The target is a tRNA methyltransferase from Pontibacillus, or possibly one domain of it. Its site is mostly helical, with hydrophobic side chains lying among charged and polar ones, and the design facing it is a 67-residue minibinder.

Target sequence: MKKVISQVVKQKIRNLSVHDLLEQSREFNVPLTKSQATEIVAFLKNSNLNPLDEKDRMKALKKLAQITDPKTAQKVNKIFQEMIKENGLSHWF

Starting binder sequence: SAEREAERLAREFREYARRAEALLEEHPDELSPEEQLQVAADLVDRLFRFSIAVVRTRRAGREAAAQ

Modelled complex:
């Protein structure tokens, strides 16, 4: 299960467009400029990021903080952790 | 209320997730590799759609309370 889920999530992240990222950032109230979203998408397309892996996730959050700022990365991490808790998904990670 | 609606959405997602995870974890030999990927893709898509719906529901509730 975990292996199949990670395969799907990795592919969805690599296929994320700048437009989609900007729309999602607005929904989650995580302000991004178009330039920042472009850099984030480029990172996601060029990385073998597995968001279910803690090391990969920490690297991605560090990169996000560099592209934006540490508070934005903290907010994204908090949203991620709350989603896991509310849906009982800790066994995925 | 906004929190009641968010709880309903979460319950619906967890019920779907329980069935999808059972297929992937307990009955893997009953699914082809392609079918396993499709079940996982549908689960992730529903998680995403549910998460957006919850955020929108809570935002609407906060805006109503602030008036």
């Amino acid at each position: 299960m975990k292996k199949v889920i990670s395969q799907v999530v990795k592919q969805k992240i690599r296929n994320l467009s700048v437009h989609d990222l900007l729309e999602q950032s607005r929904e989650f109230n995580v302000p991004l400029t178009k330039s920042q979203a472009t850099e984030i998408v480029a990172f996601l397309k060029n990385s073998n990021l597995n968001p279910l892996d803690e090391k990969d996730r920490m690297k991605a959050l560090k990169k996000l903080a560099q592209i934006t700022d540490p508070k934005t990365a903290q907010k994204v991490n908090k949203i991620f952790q709350e989603m896991i808790k509310e849906n009982g998904l800790s066994h995925w990670f | 209320s906004a929190e009641r609606e968010a709880e309903r959405l979460a319950r619906e997602f967890r019920e779907y997730a329980r069935r999808a995870e059972a297929l992937l974890e307990e009955h893997p030999d009953e699914l082809s590799p392609e079918e396993q990927l499709q079940v996982a893709a549908d689960l992730v898509d529903r998680l995403f759609r549910f998460s957006i719906a919850v955020v929108r529901t809570r935002r609407a509730g906060r805006e109503a309370a602030a008036q």

The binder's first helix lies against target M1 and the stretch from E86 to W92. Its second helix also reaches that stretch, along with the target's V4 to K12 and Q24 to F28 segments. Each variant is built on the best design so far, called the parent, and compared with it. All structures and binding effects described here are inferred by computation, not observed in experiments.

## Variant 1: A10L and A41S

Binder A10, in the first helix, has no steady contact with the target, while A41, in the second, rests against target V8. Changing them to leucine and serine is predicted to boost binding greatly, and this variant becomes the parent.

L10 reaches target E86, and the S41 hydroxyl forms a hydrogen bond with target K12. Binder S51 also gains contact with target M83, although binder A40 and F50 lose target I5 and N87, respectively. The added packing and the hydrogen bond could each help, but their shares cannot be separated.

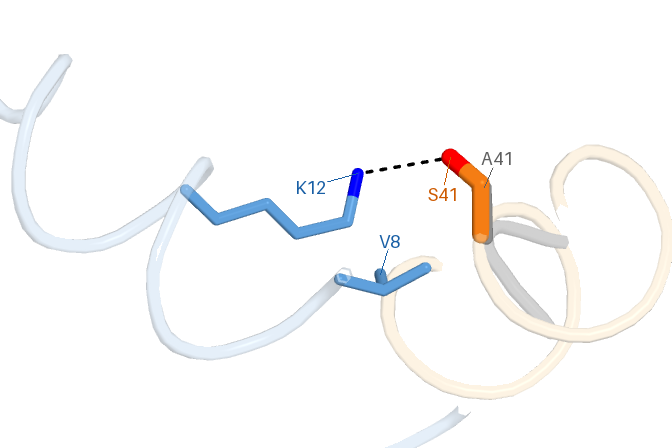
A41S beside target V8 and K12, with the old side chain in gray, the new one in orange and target residues in blue. In every panel, a dashed line is a polar contact in that particular model; the discussion ignores those that don't recur across predictions.

## Variant 2: A40V and L47Q

In the second helix, A40 sits against target V4 and V8, and L47 nestles among target M83, N87, L89 and W92. The predicted effect of changing both is strongly negative, so the parent stays.

No reliable bound structure emerges. Glutamine may be too polar for the largely hydrophobic pocket, valine may crowd a space sized for alanine, or both.

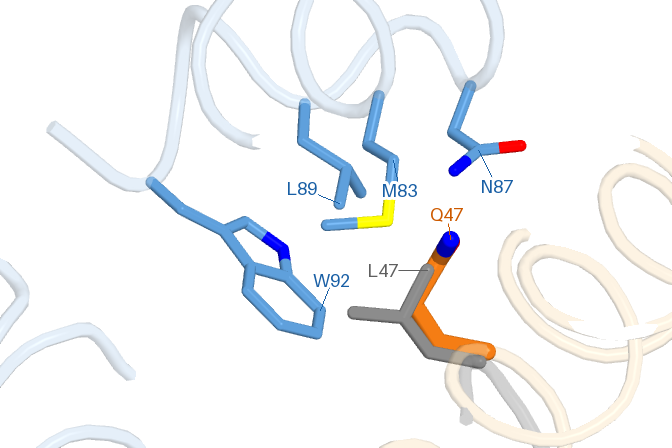
L47Q among target M83, N87, L89 and W92.

## Variant 3: F13E and L37M

The ring of F13, in the first helix, lies on target N87 and L89, while L37, in the second, meets target Q7. This variant is expected to be a much weaker binder.

M37 touches target Q7 and V8, but E13 finds no steady partner. Other contacts shift too, including the loss of the one between binder L10 and target E86. Replacing the ring beside target L89 with a charge is a plausible cause, though the methionine may contribute.

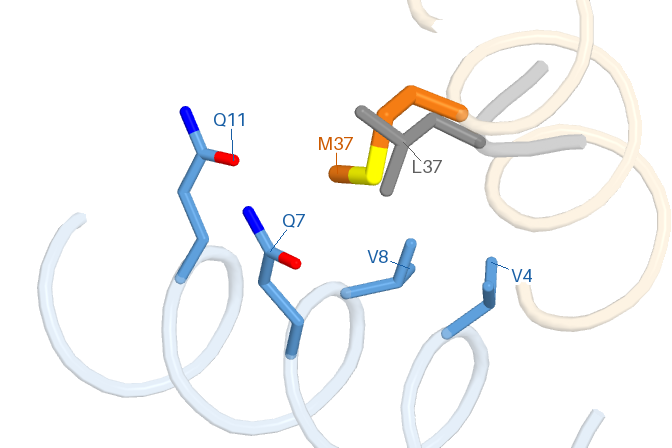
L37M with target V4, Q7, V8 and Q11.

## Variant 4: E25K and D45W

Binder E25, in the first helix, only grazes target M1, whereas D45, in the second, forms a salt bridge with target K12. Together, the changes are predicted to diminish binding sharply.

The modelled complex is too uncertain to show new contacts. Tryptophan is bulky and cannot pair with lysine's charge as aspartate does, which may explain the loss, but the charge reversal at position 25 cannot be excluded.

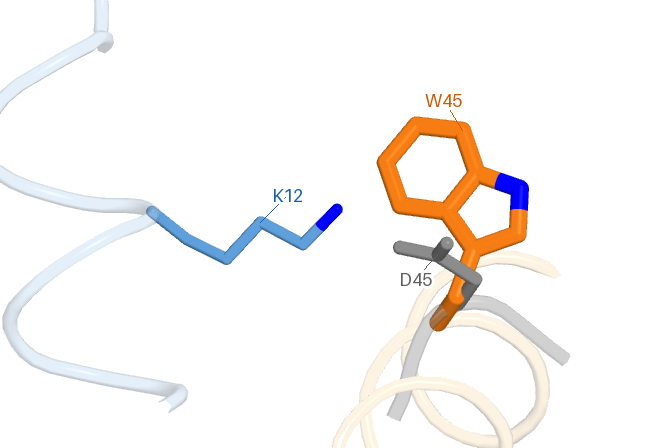
D45W next to target K12.

## Variant 5: F48S

F48, in the second helix, makes only glancing contact with target Q24. Shrinking it to serine is predicted to leave binding about the same, and the parent is retained.

S48 brushes the same glutamine. The large ring apparently contributes little that a small polar side chain cannot.

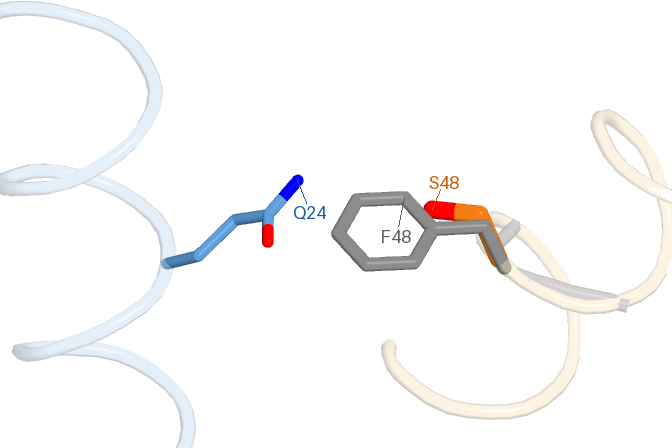
F48S near target Q24.

## Variant 6: E21F and I52F

E21, in the first helix, lies against target M1 and H91 and forms hydrogen bonds with H91 and W92. Binder I52, in the second, touches target E27 and F28. With phenylalanine at both positions, a far weaker binder is expected.

The binder can no longer be placed with confidence. Phenylalanine cannot reproduce glutamate's hydrogen bonds, and a ring at position 52 may also be too large for its space.

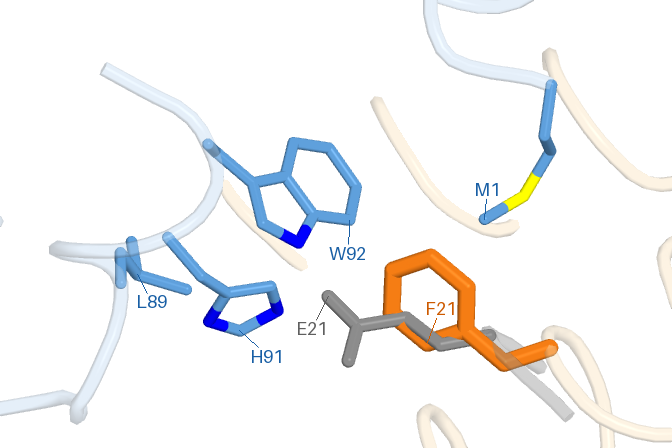
E21F with target M1, L89, H91 and W92.

## Variant 7: F48L

Binder F48, still just skimming target Q24, now becomes leucine. The predicted effect is positive, and F48L is carried forward.

L48 settles against target F28. Since serine made no clear difference here, removing the ring is probably not enough. Leucine's compact, branched shape may simply fit this spot better.

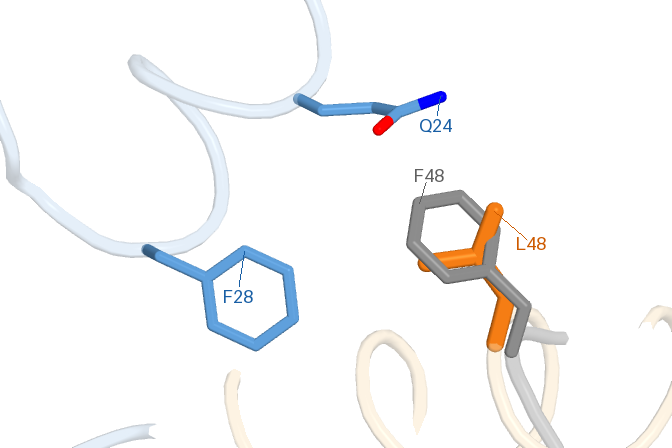
F48L with target Q24 and F28.

## Variant 8: E21I and E25R

Both binder glutamates touch target M1 in this parent, and E21 also holds its hydrogen bonds to target H91 and W92. Replacing them with isoleucine and arginine is predicted to diminish binding greatly.

There is no trustworthy structure to inspect. As in variant 6, position 21 loses its ability to accept hydrogen bonds, a likely cost, although again a second change accompanies it.

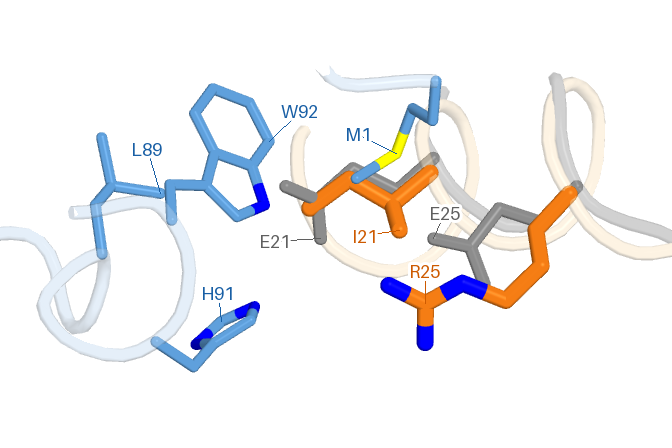
E21I and E25R with target M1, L89, H91 and W92.

## Variant 9: F50T and S51R

In the second helix, F50 has no lasting target contact, and its neighbor S51 touches target F28 and M83. The variant is expected to be a stronger binder and becomes the parent.

R51 keeps serine's contacts while adding a salt bridge to target E86 and a hydrogen bond to N87. Binder T50 only grazes target N87, and binder R14 loses contact with it. Arginine's long stem and charged tip seem well matched to this mixed surface, but neither change is tested alone.

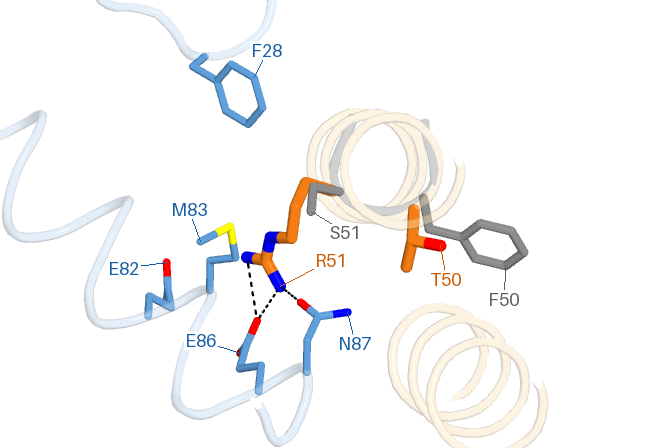
S51R and F50T with target F28, E82, M83, E86 and N87.

## Variant 10: V55M

V55, farther along the second helix, leans on target F28. The predicted effect of methionine is roughly neutral, so valine stays.

M55 meets the same ring and gains no other partner, suggesting that extra length is tolerated but adds little.

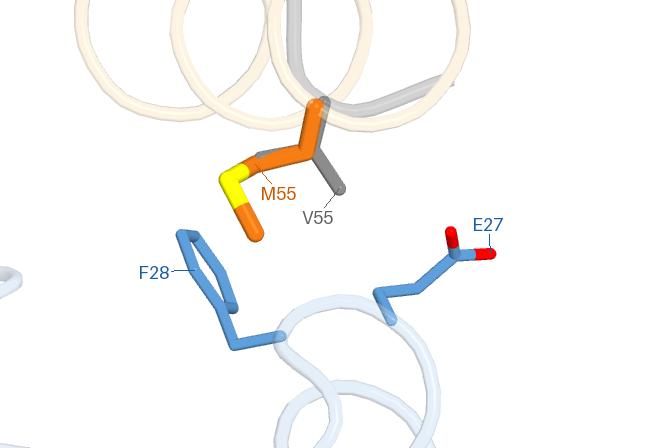
V55M beside target E27 and F28.

## Variant 11: L10H

Binder L10 rests against target E86. Histidine in its place is predicted to diminish binding.

H10 still touches that glutamate, but contacts move elsewhere. Binder R51 loses its hydrogen bond to target N87 and gains a salt bridge to E82. Binder I52 loses target E27, while binder R14 and S41 gain target N87 and V8, respectively. The rigid ring may nudge the interface into a poorer fit, though these mixed shifts offer no clear explanation.

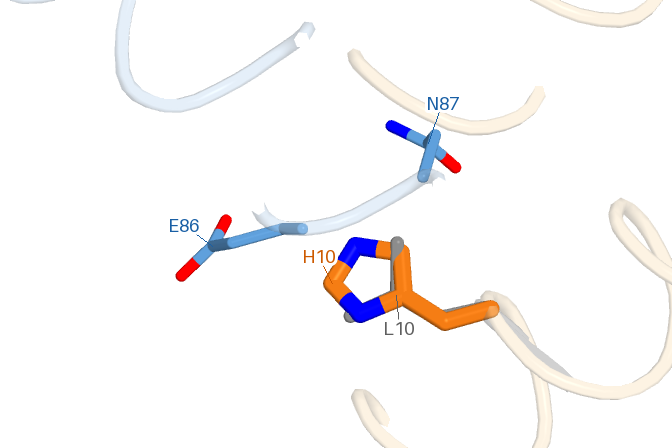
L10H beside target E86 and N87.

## Variant 12: E25R

Binder E25, which lies against target M1, is now changed on its own. Binding is predicted to be essentially unchanged, and the parent stands.

R25 makes only faint contact with that methionine, so the position seems to matter little. This points to E21I as the likelier source of the loss in variant 8, although the parents differ.

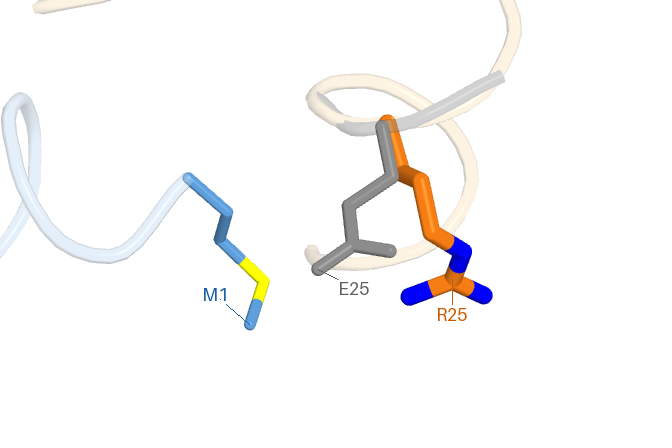
E25R near target M1.

## Variant 13: L10N

Asparagine replaces the binder leucine that contacts target E86. This variant is expected to bind about as well as the parent and is not adopted.

N10 stays against target E86 and forms hydrogen bonds with it and N87, while binder R14 regains target N87. Polar contacts may make up for leucine's lost hydrophobic surface.

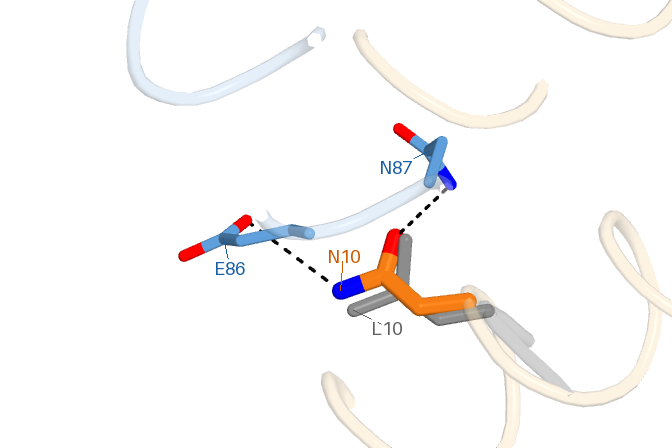
L10N with target E86 and N87.

## Variant 14: L10N and L37E

The same change at L10, beside target E86, is paired with one at binder L37, which touches target Q7. Little predicted effect follows, and both leucines remain.

N10 again bonds to target E86 and N87, and binder E37 just brushes target V4 and V8. Because L10N alone is neutral, leucine's contact with target Q7 appears dispensable.

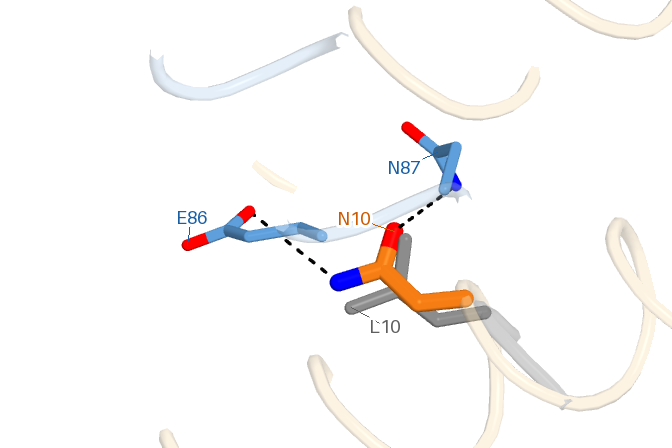
L10N in this variant, alongside target E86 and N87.

## Variant 15: L10D and F13N

Binder L10 meets target E86, and F13, a helical turn away, covers target N87 and L89. Making both polar has a large negative predicted effect.

D10 puts a negative charge close to target E86. Binder N13 forms a hydrogen bond with target N87 but does not reach L89, and the losses elsewhere include binder R51's salt bridge to target E86. Charge repulsion and the missing ring probably both count, the latter echoing variant 3.

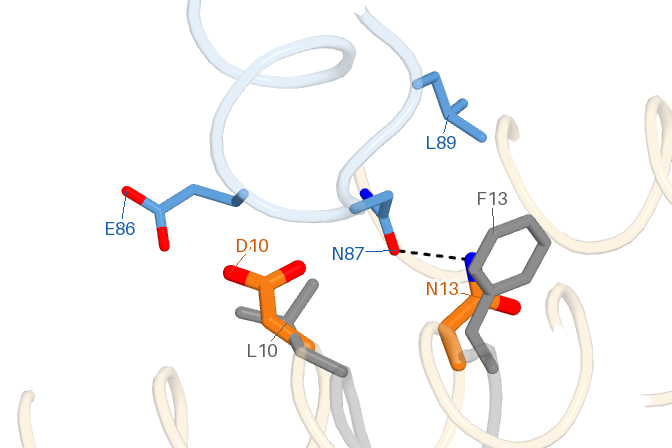
L10D and F13N with target E86, N87 and L89.

## Variant 16: E21F and R51Q

Binder E21 touches target M1 and bonds to H91 and W92. Binder R51 lies across target F28 and M83 and engages E86 and N87. Changing both is expected to give a much weaker binder.

F21 contacts target M1, L89, H91 and W92, but without hydrogen bonds. Q51 keeps arginine's contacts except the salt bridge. Broader packing apparently fails to repay the lost polar interactions, though the cost of each change is unknown.

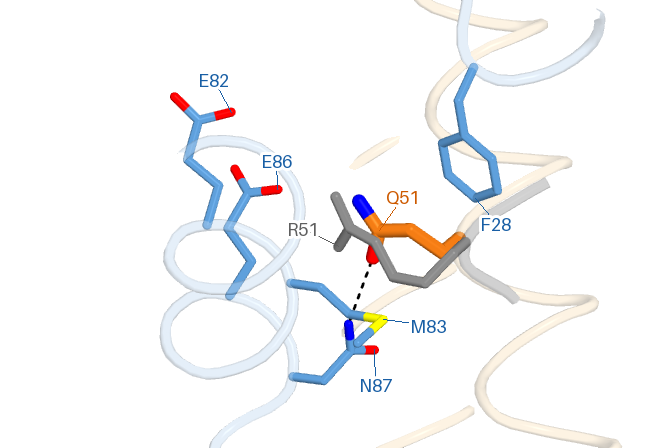
R51Q with target F28, E82, M83, E86 and N87.

## Variant 17: L48Y and R58K

Binder L48 contacts target F28, and R58, late in the second helix, forms a salt bridge with target E86. Predicted binding hardly moves, so the parent is kept.

Y48 contacts target Q24 instead, while K58 pairs with target E82 and E86. Both changes may be harmless, or a loss at one may offset a gain at the other.

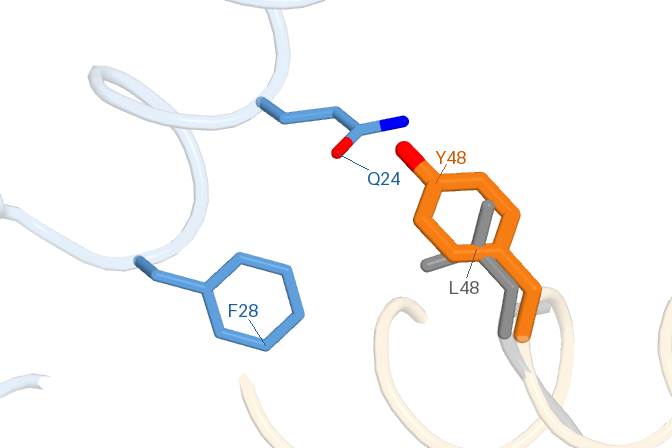
L48Y with target Q24 and F28.

## The resulting design

The best design overall is variant 9, which carries A10L, A41S, F48L, F50T and S51R. It is expected to be a far stronger binder than the starting design, and its interface is modelled with confidence.

Final binder sequence: SAEREAERLLREFREYARRAEALLEEHPDELSPEEQLQVASDLVDRLLRTRIAVVRTRRAGREAAAQ

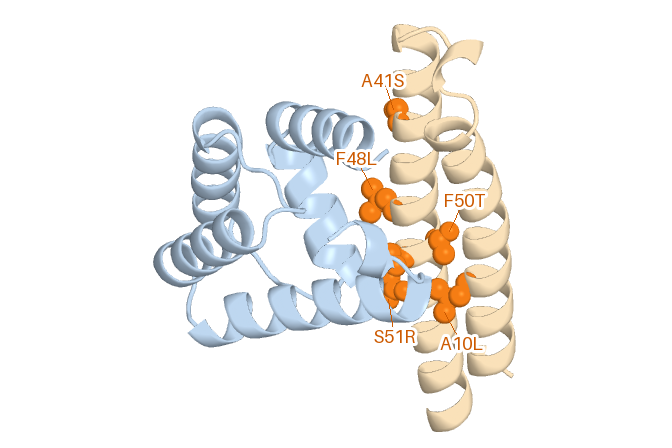
The whole final complex, with the target in pale blue, the binder in pale orange and side chains that differ from the start as orange spheres.

Against this target, the predictions favor hydrophobic packing bordered by matched polar groups. In the modelled interface, binder A40 and V44 meet the target helix around V8, binder F13, L43 and L47 cover the target's L89 and W92 region, and binder L48, I52 and V55 surround target F28.

Among polar positions, they favor glutamate at binder position 21 for target H91 and W92, serine at 41 and aspartate at 45 for target K12, and arginine at 51 for target E86 and N87. Binder position 10 accepts leucine or asparagine, and positions 25, 37, 55 and 58 appear to allow some variety.

The predictions argue against histidine at binder position 10. With less certainty, because these changes come in pairs, they also argue against a negative charge at 10, polar residues at 13 or 47, hydrophobic residues at 21, extra bulk at 40 or 52, and loss of the charge at 45 or 51.